Antibody recognition of a Saprospiraceae L-threonylcarbamoyladenylate synthase

A surface that mixes charged groups, neutral polar groups and exposed hydrocarbon asks a binder to cover the nonpolar parts while replacing the water it strips from the polar ones. The site studied here, a patch of helices and loops on L-threonylcarbamoyladenylate synthase from Saprospiraceae, posed this problem for an antibody Fv. All structures were computer models, and effects on binding were predicted by scoring them, not measured.

Target sequence: MNKESLQKIIDQAVNVLHQGGVLLYPADTIWGIGCDALQAEAVKKVYEIKGRNYSKPLIVLVANLEQLFEVVTSVHPRIDTLLHFHERPLTVIYPAVREAYRHLAGPDGTIGVRVVKSGFCHELLETFGKPLVSTSANISGEPSPTKFGTISSEIISQVDYALPAFTEKEMTGTPSVIARYDANGELDFIRFVQ

Starting Fv: VH: QVQLVESGGVVVQPGGSLRLSCAASGFDISESYMHWVRQAPGKGLEWVSLIHPETSYIHYSDSVKGRFTISRDNSKNSLYLQMNSLRTEDTALYYCAKVDLGIGLRYTMDAWGQGTLVTVSS VL: QSVLTQPPSASGTPGQRVTISCSGSSAGSDVKFPNWYQHLPGTAPKLLIYSSNQRHSGVPDRFSGSKSGTSASLAISGLQSEDEADYYCAAKDSGGSVVFGGGTKLTVL

Modelled complex:
């Protein structure tokens, strides 16, 4: 894939996001559906497409620490260090979300955020310049979508822009590692990837 | 150099069947959403059906569902519309159209053929 | 099935700006990412505007698109005689079908 063609795809995706649209796109891990995290009406559409209970929070993807700080109020120094050195995709469940993103917080006030450090998804996030909502591109309860060809027609019919299948090249094909804070501010890893 | 050439439009009686073809060149139909759109005499454009490039996703307008079948043959780079149980209201100029996945939403039809005329009359 | 409403006709004189509207109802359709097509009789339809406001390759910049809520607009500035044509908006409905507006016949006086 040449850089000019990828940039045209990214530019179209960003235009859709700015207009409150829903994407089907390759995250760094698996295919996801998502939208502009600041647009609460778009977030509702993502839940509707997914068939997901509103009490089950979506995660947010960001390209860098600056975008992370737009979503969460603080990043413990250990988390900052881990994000610099952790090579596998890592989602952290943060205890406090900024007011602009409270519609994404779970019942306990927490929010899952992943810093995507490289690849097509990183370039999409950098060009968009704002946090992106993400959830896996399957109907709730069905297997994770590791290839475009396995994504259900119901999801494809309901999103506003489905990115081309060849953009999946750099996906890991497995869900991210998940960590959260414990009572002492230490990380508690609750999902591992082998 | 994208070209779409429809063929197979003829006069047919109500209740009859007809298969339309669309020969594509300058692109690979297996990599595009493909559409049929029709225009009845004196009327506007009406979407008929689409087929997805990467899955078996196929969708029909309510007016043709159950009577028409869209299909493609990648080895011939061709799109088809099998029309059964034809009605007088199916009389129209039938266009095929494509979507460039790199620039378009599912219905951004960036290239069209010239159409083939189907007349359903007794 | 959803309906996209366009005025059946519009007119203007050379050099003027003309706007053609396209409205969906809140009950059945939201004009979220409208496309606009130009259709000259005897020719294939031509994509003008996609994704609300993006001009297709080769379309003069005097054509522009916009949207607000449940409606979309195509604007033609510096109207020329060759702009006399039928204009259609299109969008996706909630069931995933493609919907065209009824079309607007533009007459250049």
């Amino acid at each position: 894939m040449n850089k000019e063609s990828l940039q045209k795809i990214i530019d179209q995706a960003v235009n859709v996001l700015h207009q409150g649209g829903v994407l089907l796109y390759p995250a760094d891990t698996i295919w996801g559906i998502g939208c502009d995290a600041l647009q609460a009406e778009a977030v509702k559409k993502v839940y509707e497409i997914k068939g997901r209970n509103y009490s089950k929070p979506l995660i947010v993807l960001v390209a860098n620490l600056e975008q992370l700080f737009e979503v969460v109020t603080s990043v413990h120094p250990r988390i900052d260090t881990l994000l610099h050195f952790h090579e596998r995709p890592l989602t952290v469940i943060y205890p406090a979300v900024r007011e602009a993103y409270r519609h994404l917080a779970g019942p306990d006030g927490t929010i899952g955020v992943r810093v995507v450090k490289s690849g097509f998804c990183h370039e999409l996030l950098e060009t968009f310049g704002k946090p992106l909502v993400s959830t896996s591109a399957n109907i709730s309860g069905e297997p994770s979508p590791t290839k475009f060809g396995t994504i259900s027609s119901e999801i494809i019919s309901q999103v506003d822009y489905a990115l081309p299948a060849f953009t999946e090249k750099e996906m890991t094909g497995t869900p991210s590692v998940i960590a959260r804070y414990d009572a002492n501010g230490e990380l508690d890893f609750i999902r591992f990837v082998q | 150099q994208v070209q779409l050439v429809e063929s197979g439009g003829v006069v047919v009686q109500p209740g009859g069947s007809l298969r339309l073809s669309c020969a594509a060149s300058g692109f690979d139909i297996s990599e595009s959403y493909m559409h049929w759109v029709r225009q009845a005499p004196g009327k506007g454009l009406e979407w008929v059906s689409l087929i997805h490039p990467e899955t078996s996703y196929i969708h029909y307008s309510d007016s043709v569902k159950g009577r028409f079948t869209i299909s493609r043959d990648n080895s011939k780079n061709s799109l088809y519309l099998q029309m059964n149980s034809l009605r007088t209201e199916d009389t129209a100029l039938y266009y095929c159209a494509k979507v460039d996945l790199g620039i378009g939403l599912r219905y951004t039809m960036d290239a069209w053929g010239q159409g083939t005329l189907v007349t359903v009359s007794s | 099935q959803s309906v996209l409403t366009q005025p059946p006709s519009a007119s203007g004189t050379p050099g003027q700006r003309v706007t053609i509207s396209c409205s969906g109802s809140s009950a059945g359709s939201d004009v979220k990412f409208p496309n606009w097509y130009q259709h000259l009789p005897g020719t294939a339809p031509k994509l003008l505007i996609y994704s609300s406001n993006q001009r297709h390759s080769g379309v003069p910049d005097r054509f522009s698109g916009s949207k607000s809520g449940t409606s979309a607009s195509l604007a033609i500035s510096g109207l020329q005689s060759e702009d006399e044509a039928d204009y259609y908006c299109a969008a996706k409905d909630s069931g995933g079908s493609v919907v065209f507006g009824g079309g607007t016949k533009l007459t250049v006086l």

Residues are numbered sequentially along each chain, not by an antibody convention. Each variant was made from, and compared with, the parent, meaning the leading design at that point.

1. Light-chain Lys32 to Arg, in CDR-L1, was predicted to improve binding. The lysine had formed a salt bridge with target Asp160. Arginine kept it and added a hydrogen bond to the backbone of target Gly20, despite lying against the like-charged target Lys45. Its broad guanidinium group probably suited the task of spanning these loops. Light-chain Ser51 also shifted a hydrogen bond from target Asn15 to Gln12. This variant became the parent.

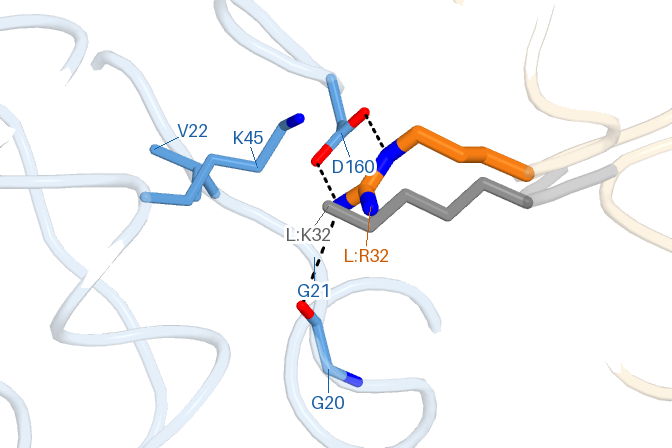
Light-chain Lys32 to Arg, with the old side chain in gray, the new one in orange, and target residues including Gly20, Lys45 and Asp160 in blue. These views use one predicted model apiece and draw its polar contacts as dashes; the text follows the consensus of the predictions, so the two can differ.

2. Heavy-chain Leu105 to Pro, in CDR-H3, was inferior by the score and was dropped. Leucine had rested against target Tyr161, whereas the proline variant could not be placed reliably on the target. Proline restricts the backbone and removes an amide hydrogen, which may have disturbed the loop.

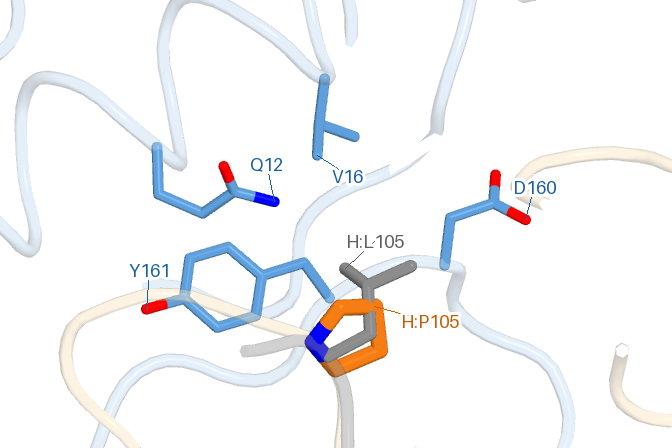
Heavy-chain Leu105 to Pro, near target Gln12, Val16, Asp160 and Tyr161.

3. Heavy-chain His52 to Ile, together with light-chain Gln54 to Ser, left predicted binding essentially unchanged. In CDR-H2, isoleucine lay against target Phe148 as histidine had, suggesting that this contact did not need a ring. In CDR-L2, glutamine and serine alike only grazed target Asn15. Light-chain Tyr50 gained contact with target Gln12, but the parent was retained.

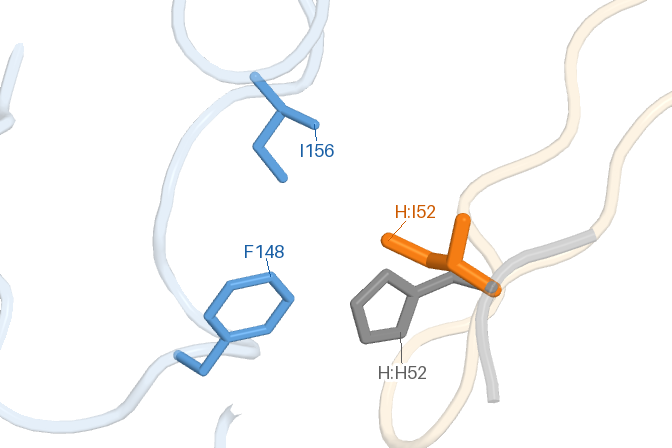
Heavy-chain His52 to Ile, beside target Phe148 and Ile156.

4. Light-chain Arg32 to Thr was expected to hurt. Short and uncharged, threonine gave up the bonds to target Gly20 and Asp160 and merely brushed Gln19. Light-chain Lys92 also lost a hydrogen bond to the backbone of target Ser157. Relief from the nearby positive charge of target Lys45 apparently did not repay these losses, and arginine stayed.

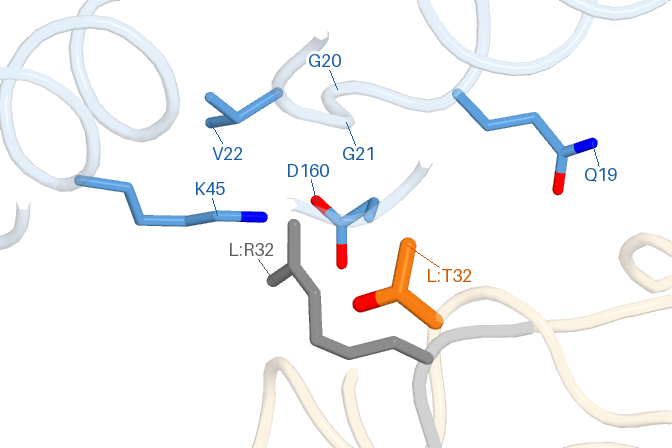
Light-chain Arg32 to Thr, with target Gln19, Gly20, Lys45 and Asp160.

5. Combining heavy-chain Thr55 to Met with light-chain Arg32 to Tyr was predicted to impair binding severely. The threonine, in CDR-H2, had sat against target Phe148 and Gly149, and the arginine had linked target Gly20 and Asp160. The variant yielded no dependable model of the complex and was discarded. A neutral tyrosine could not have replaced the salt bridge, but the methionine may have contributed too.

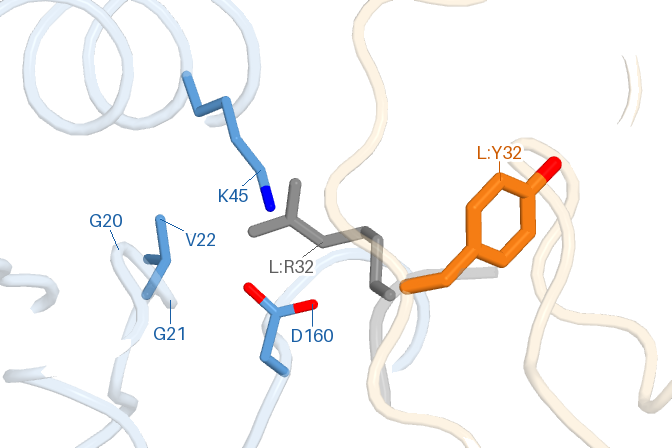
Light-chain Arg32 to Tyr, with target Gly20, Lys45 and Asp160.

6. Heavy-chain Tyr57 to His and heavy-chain Gly104 to Pro gave a variant inferior by the score. In CDR-H2, tyrosine had covered target Ser153 and Ile156; the smaller histidine hydrogen-bonded to Ser153 but left Ile156. In CDR-H3, glycine had skimmed target Tyr161, and proline touched it and Gln12 only lightly. Heavy-chain Leu101 lost its hold on target Tyr161 and Pro164, and heavy-chain Arg106 its bond to the target Ile156 backbone, perhaps outweighing new contacts with target Lys8 and Gln12. Neither swap could be blamed alone, and the parent stood.

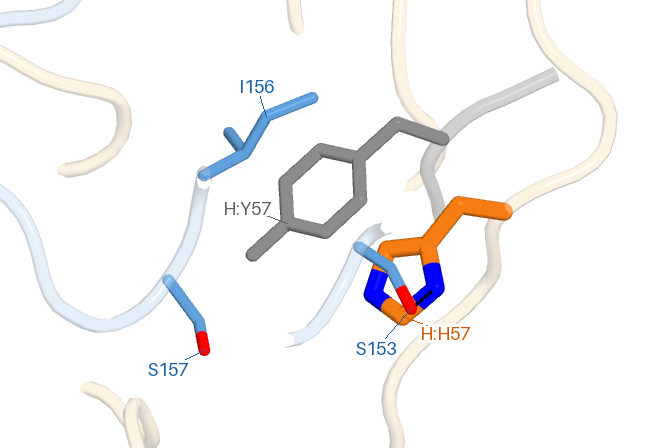
Heavy-chain Tyr57 to His, facing target Ser153, Ile156 and Ser157.

7. Light-chain Arg32 to His, paired with light-chain Ser52 to Gly, was expected to hurt greatly. No trustworthy arrangement of the complex emerged. Histidine, shorter and mostly neutral, was unlikely to reproduce arginine's bonds to target Gly20 and Asp160, while glycine removed the CDR-L2 hydroxyl at a position that had hydrogen-bonded to target Gln19. Either loss could have mattered, and both swaps were dropped.

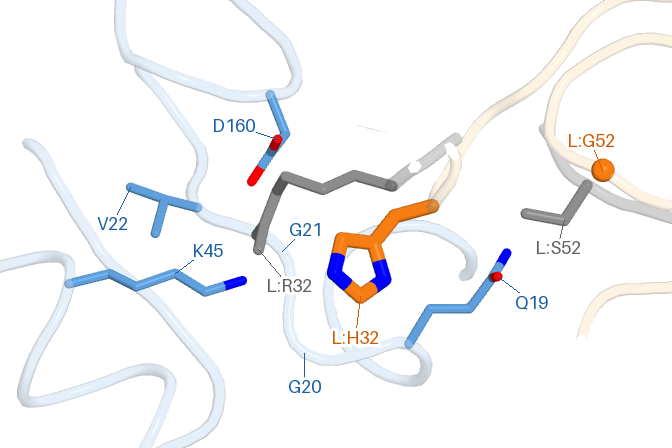
Light-chain Arg32 to His and Ser52 to Gly, near target Gln19, Gly20 and Asp160.

8. With heavy-chain Gly102 to Met and light-chain Phe33 to Tyr, the design was far inferior by the score. The CDR-H3 glycine had lain just within reach of target Lys8, Ile9 and Gln12, and the CDR-L1 phenylalanine had nestled among target Val16, Gln19, Gly21 and Asp160. Both swaps added bulk, so crowding at either place was plausible, but the variant's placement was too uncertain to tell. It was set aside.

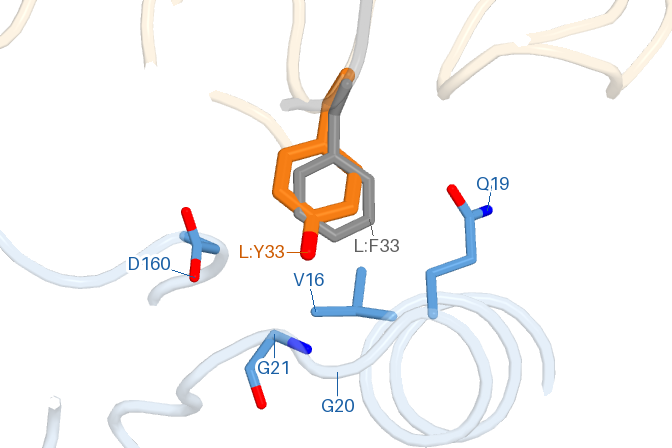
Light-chain Phe33 to Tyr, among target Val16, Gln19, Gly21 and Asp160.

9. Heavy-chain Leu105 to Gly and heavy-chain Arg106 to Thr were together predicted to improve binding. Leucine's contact with target Tyr161 dwindled to a faint approach to Tyr161 and Ala162. Arginine's hydrogen bonds to the backbone of target Ile156 and Ser157 disappeared, with threonine just reaching Ile156, and heavy-chain Leu101 lost its backbone bond to target Tyr161. However, light-chain Lys92 now bonded to the target Ile156 backbone, while light-chain Tyr50 and Gln54 met target Gln12 and Asn15, respectively. A trimmer, more flexible CDR-H3 may have let the light chain settle closer. The pair entered the parent.

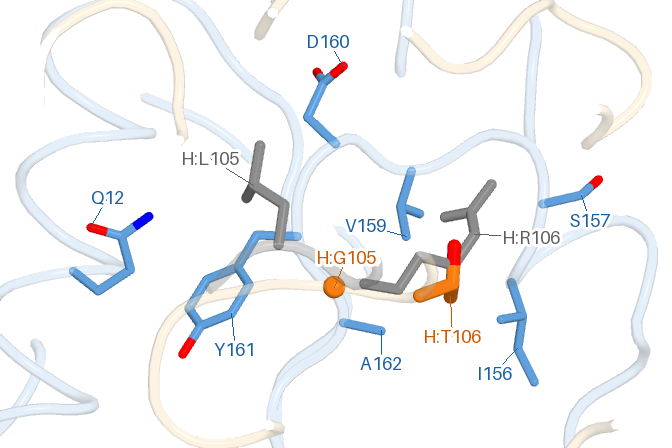
Heavy-chain Leu105 to Gly and Arg106 to Thr, near target Ile156, Ser157, Tyr161 and Ala162.

10. Light-chain Gly96 to Tyr, in CDR-L3, was expected to hurt. Glycine had hardly met target Ser157, whereas tyrosine lay across Ser153, Glu154 and Ser157, hydrogen-bonding to Ser153 and the Glu154 backbone. Heavy-chain Tyr57 gained a bond to the target Ile151 backbone, and light-chain Lys92 lost its bond to target Ile156. This richer set of contacts did not explain the outcome. Glycine was kept.

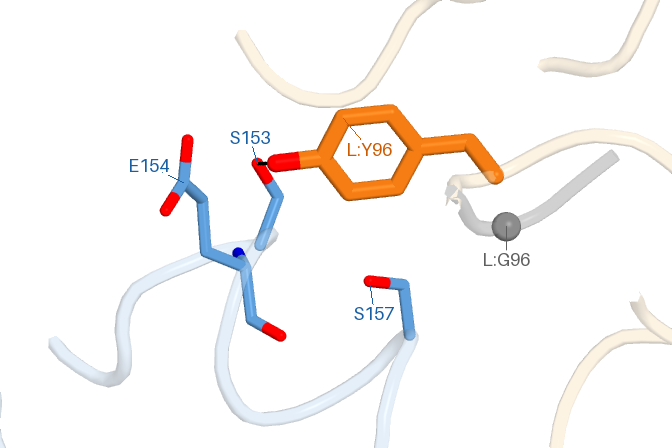
Light-chain Gly96 to Tyr, against target Ser153, Glu154 and Ser157.

11. The variant carrying heavy-chain Gly104 to Pro and light-chain Asp93 to Gly was superior by the score. Where glycine had scarcely reached target Tyr161, the proline ring fitted against Gln12, Val16 and Tyr161, offering hydrocarbon to a largely nonpolar patch. In CDR-L3, aspartate's marginal contact with target Ser157 vanished. Heavy-chain Tyr57 engaged target Ile151 and Ser152, and heavy-chain His59 bonded to target Ser153, although light-chain Ser51 and Lys92 lost bonds to target Gln12 and Ile156, respectively. The same proline had made little contact in variant 6, so its fit probably depended on its surroundings. Both swaps were adopted, their separate effects unknown.

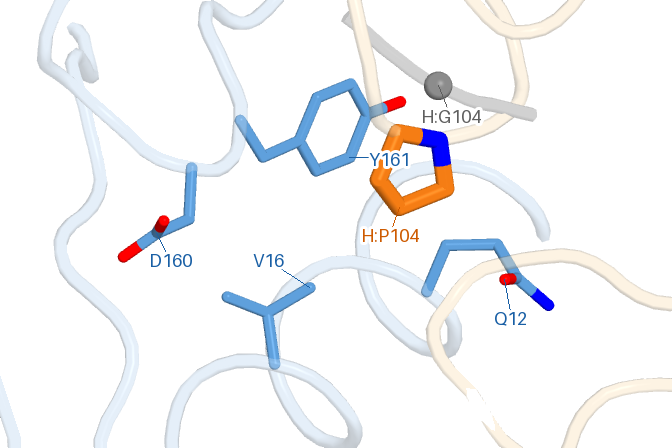
Heavy-chain Gly104 to Pro, with target Gln12, Val16, Asp160 and Tyr161.

12. Heavy-chain Tyr33 to Phe plus light-chain Lys92 to Gln was predicted to impair binding sharply. In CDR-L3, lysine had formed a salt bridge with target Asp160 and hydrogen bonds to the backbone of Ser157, Gln158 and Val159. Such carbonyls at the end of a helix suit a cation, and neutral glutamine kept only the Ser157 bond. In CDR-H1, phenylalanine leaned on target Ile156, where tyrosine had loosely bordered Phe148, Ile156 and Ala162. Heavy-chain Tyr57 and Leu101 also lost contacts. The missing charge seemed the likelier cause, though it was not tested alone, and the variant was rejected.

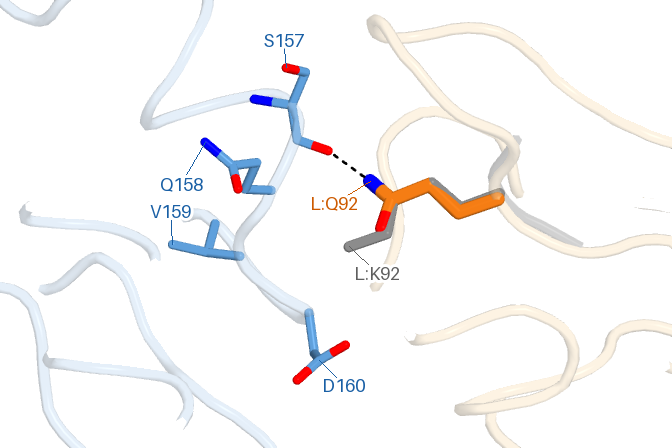
Light-chain Lys92 to Gln, beside target Ser157, Gln158, Val159 and Asp160.

13. Returning light-chain Arg32 to Lys was inferior by the score. Lysine kept the hydrogen bond to the target Gly20 backbone but lost the salt bridge with target Asp160, the reverse of its choice in the starting design. Charge alone thus seemed insufficient, since only arginine had held both partners at once. It remained in the parent.

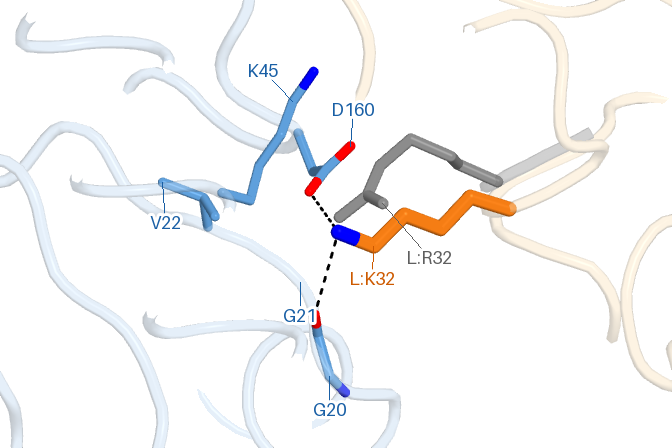
Light-chain Arg32 to Lys, with target Gly20, Lys45 and Asp160.

14. Heavy-chain Pro53 to Glu with heavy-chain Leu101 to Val was expected to hurt. Neither residue at the CDR-H2 position made lasting contact with the target. In CDR-H3, valine kept leucine's contact with target Pro164 and added Phe166, but lost the backbone hydrogen bond to Tyr161. CDR-H2 contacts also shifted, with heavy-chain His52 leaving target Ile156 and heavy-chain Tyr57 releasing the target Ile151 backbone. Either swap may have altered the shape of its loop, and neither was kept.

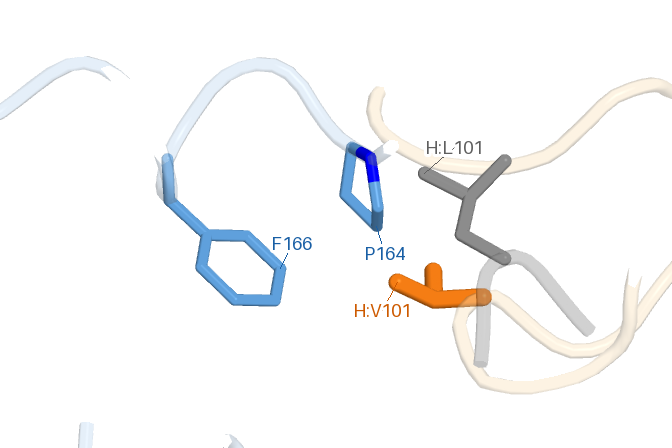
Heavy-chain Leu101 to Val, near target Pro164 and Phe166.

15. Heavy-chain Ile103 to Leu made no clear difference to the score. Isoleucine had only fringed target Lys8, Gln12 and Tyr161, and leucine only Tyr161, as might be expected of a peripheral CDR-H3 position. New contacts with target Phe148 and Phe166 elsewhere came with lost hydrogen bonds to target Ser153 and Tyr161. The parent was unchanged.

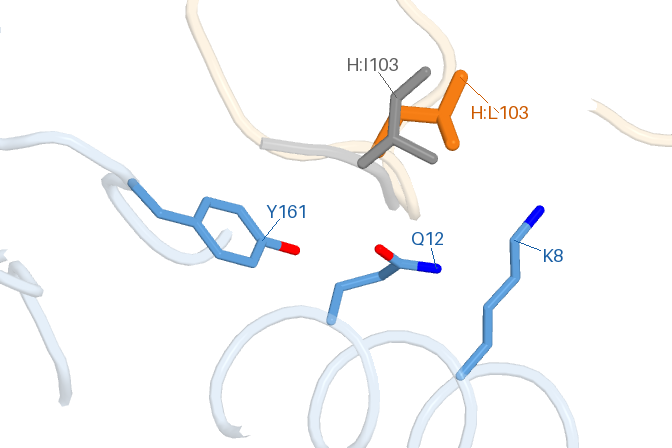
Heavy-chain Ile103 to Leu, with target Lys8, Gln12 and Tyr161.

16. A large drop in predicted binding followed light-chain Phe33 to Leu. Leucine still met target Val16, Gln19 and Asp160 but no longer Gly21, and light-chain Arg32 moved up against the like-charged target Lys45. A flat ring probably fitted over the exposed glycine better than a branched chain did, although these modest changes hardly accounted for the size of the effect. Phenylalanine stayed.

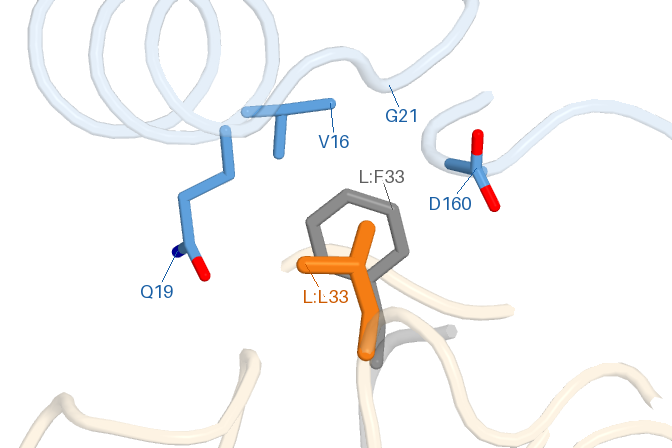
Light-chain Phe33 to Leu, among target Val16, Gln19, Gly21 and Asp160.

17. Light-chain Gly96 to Leu was predicted to impair binding and was not adopted. Leucine replaced glycine's slight contact with target Ser157 by firmer contact with Ile156 and Ser157. Meanwhile, light-chain Lys92 lost its bond to the target Gln158 backbone, heavy-chain His59 its bond to target Ser153, and heavy-chain Thr55 its contact with target Gly149. As with tyrosine, a side chain here may have displaced neighbors or strained a loop that favored glycine.

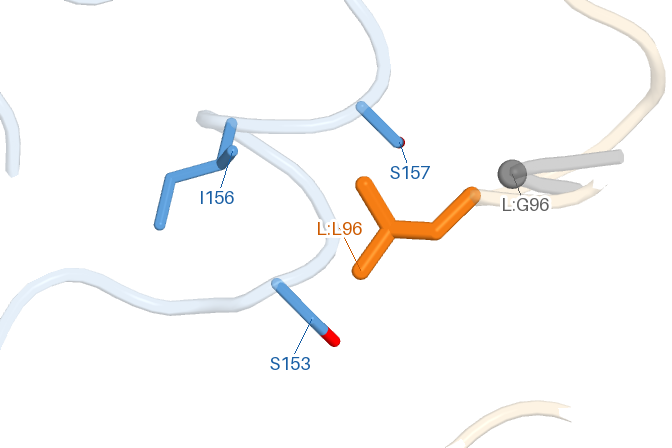
Light-chain Gly96 to Leu, against target Ser153, Ile156 and Ser157.

The best design was variant 11, far superior to the start by the score and with a confidently modelled interface. It carried light-chain Lys32 to Arg and Asp93 to Gly, and heavy-chain Gly104 to Pro, Leu105 to Gly and Arg106 to Thr.

Final Fv: VH: QVQLVESGGVVVQPGGSLRLSCAASGFDISESYMHWVRQAPGKGLEWVSLIHPETSYIHYSDSVKGRFTISRDNSKNSLYLQMNSLRTEDTALYYCAKVDLGIPGTYTMDAWGQGTLVTVSS VL: QSVLTQPPSASGTPGQRVTISCSGSSAGSDVRFPNWYQHLPGTAPKLLIYSSNQRHSGVPDRFSGSKSGTSASLAISGLQSEDEADYYCAAKGSGGSVVFGGGTKLTVL

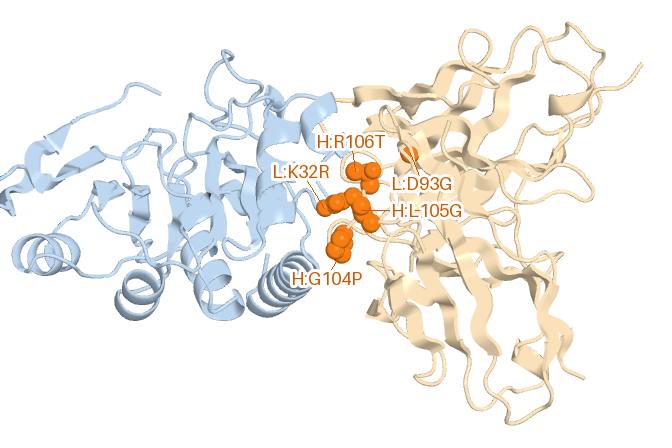
The final complex, with the target in pale blue, the binder in pale orange and the side chains that differ from the start as orange spheres.

The predictions favored positive charges around target Asp160 that also reached the target backbone: arginine at light-chain 32, bonding to Gly20, and probably lysine at light-chain 92, bonding to Ser157 through Val159. Beside these, they favored phenylalanine at light-chain 33, over target Val16 and Gly21. In CDR-H3, the preferred combination placed heavy-chain Pro104 against target Gln12, Val16 and Tyr161, followed by small residues at 105 and 106, while heavy-chain Leu101 and Gly102 made backbone bonds to Tyr161.

Around this center, polar CDR-L2 residues hydrogen-bonded to target Asn15 and Gln19, heavy-chain Tyr57 and His59 engaged the target stretch from Ile151 to Ile156, and heavy-chain Asp100 paired with target Lys8, though none was tested alone. The predictions argued against shorter or neutral residues at light-chain 32, leucine at light-chain 33, proline at heavy-chain 105, and bulk at light-chain 96, even when that bulk added contacts.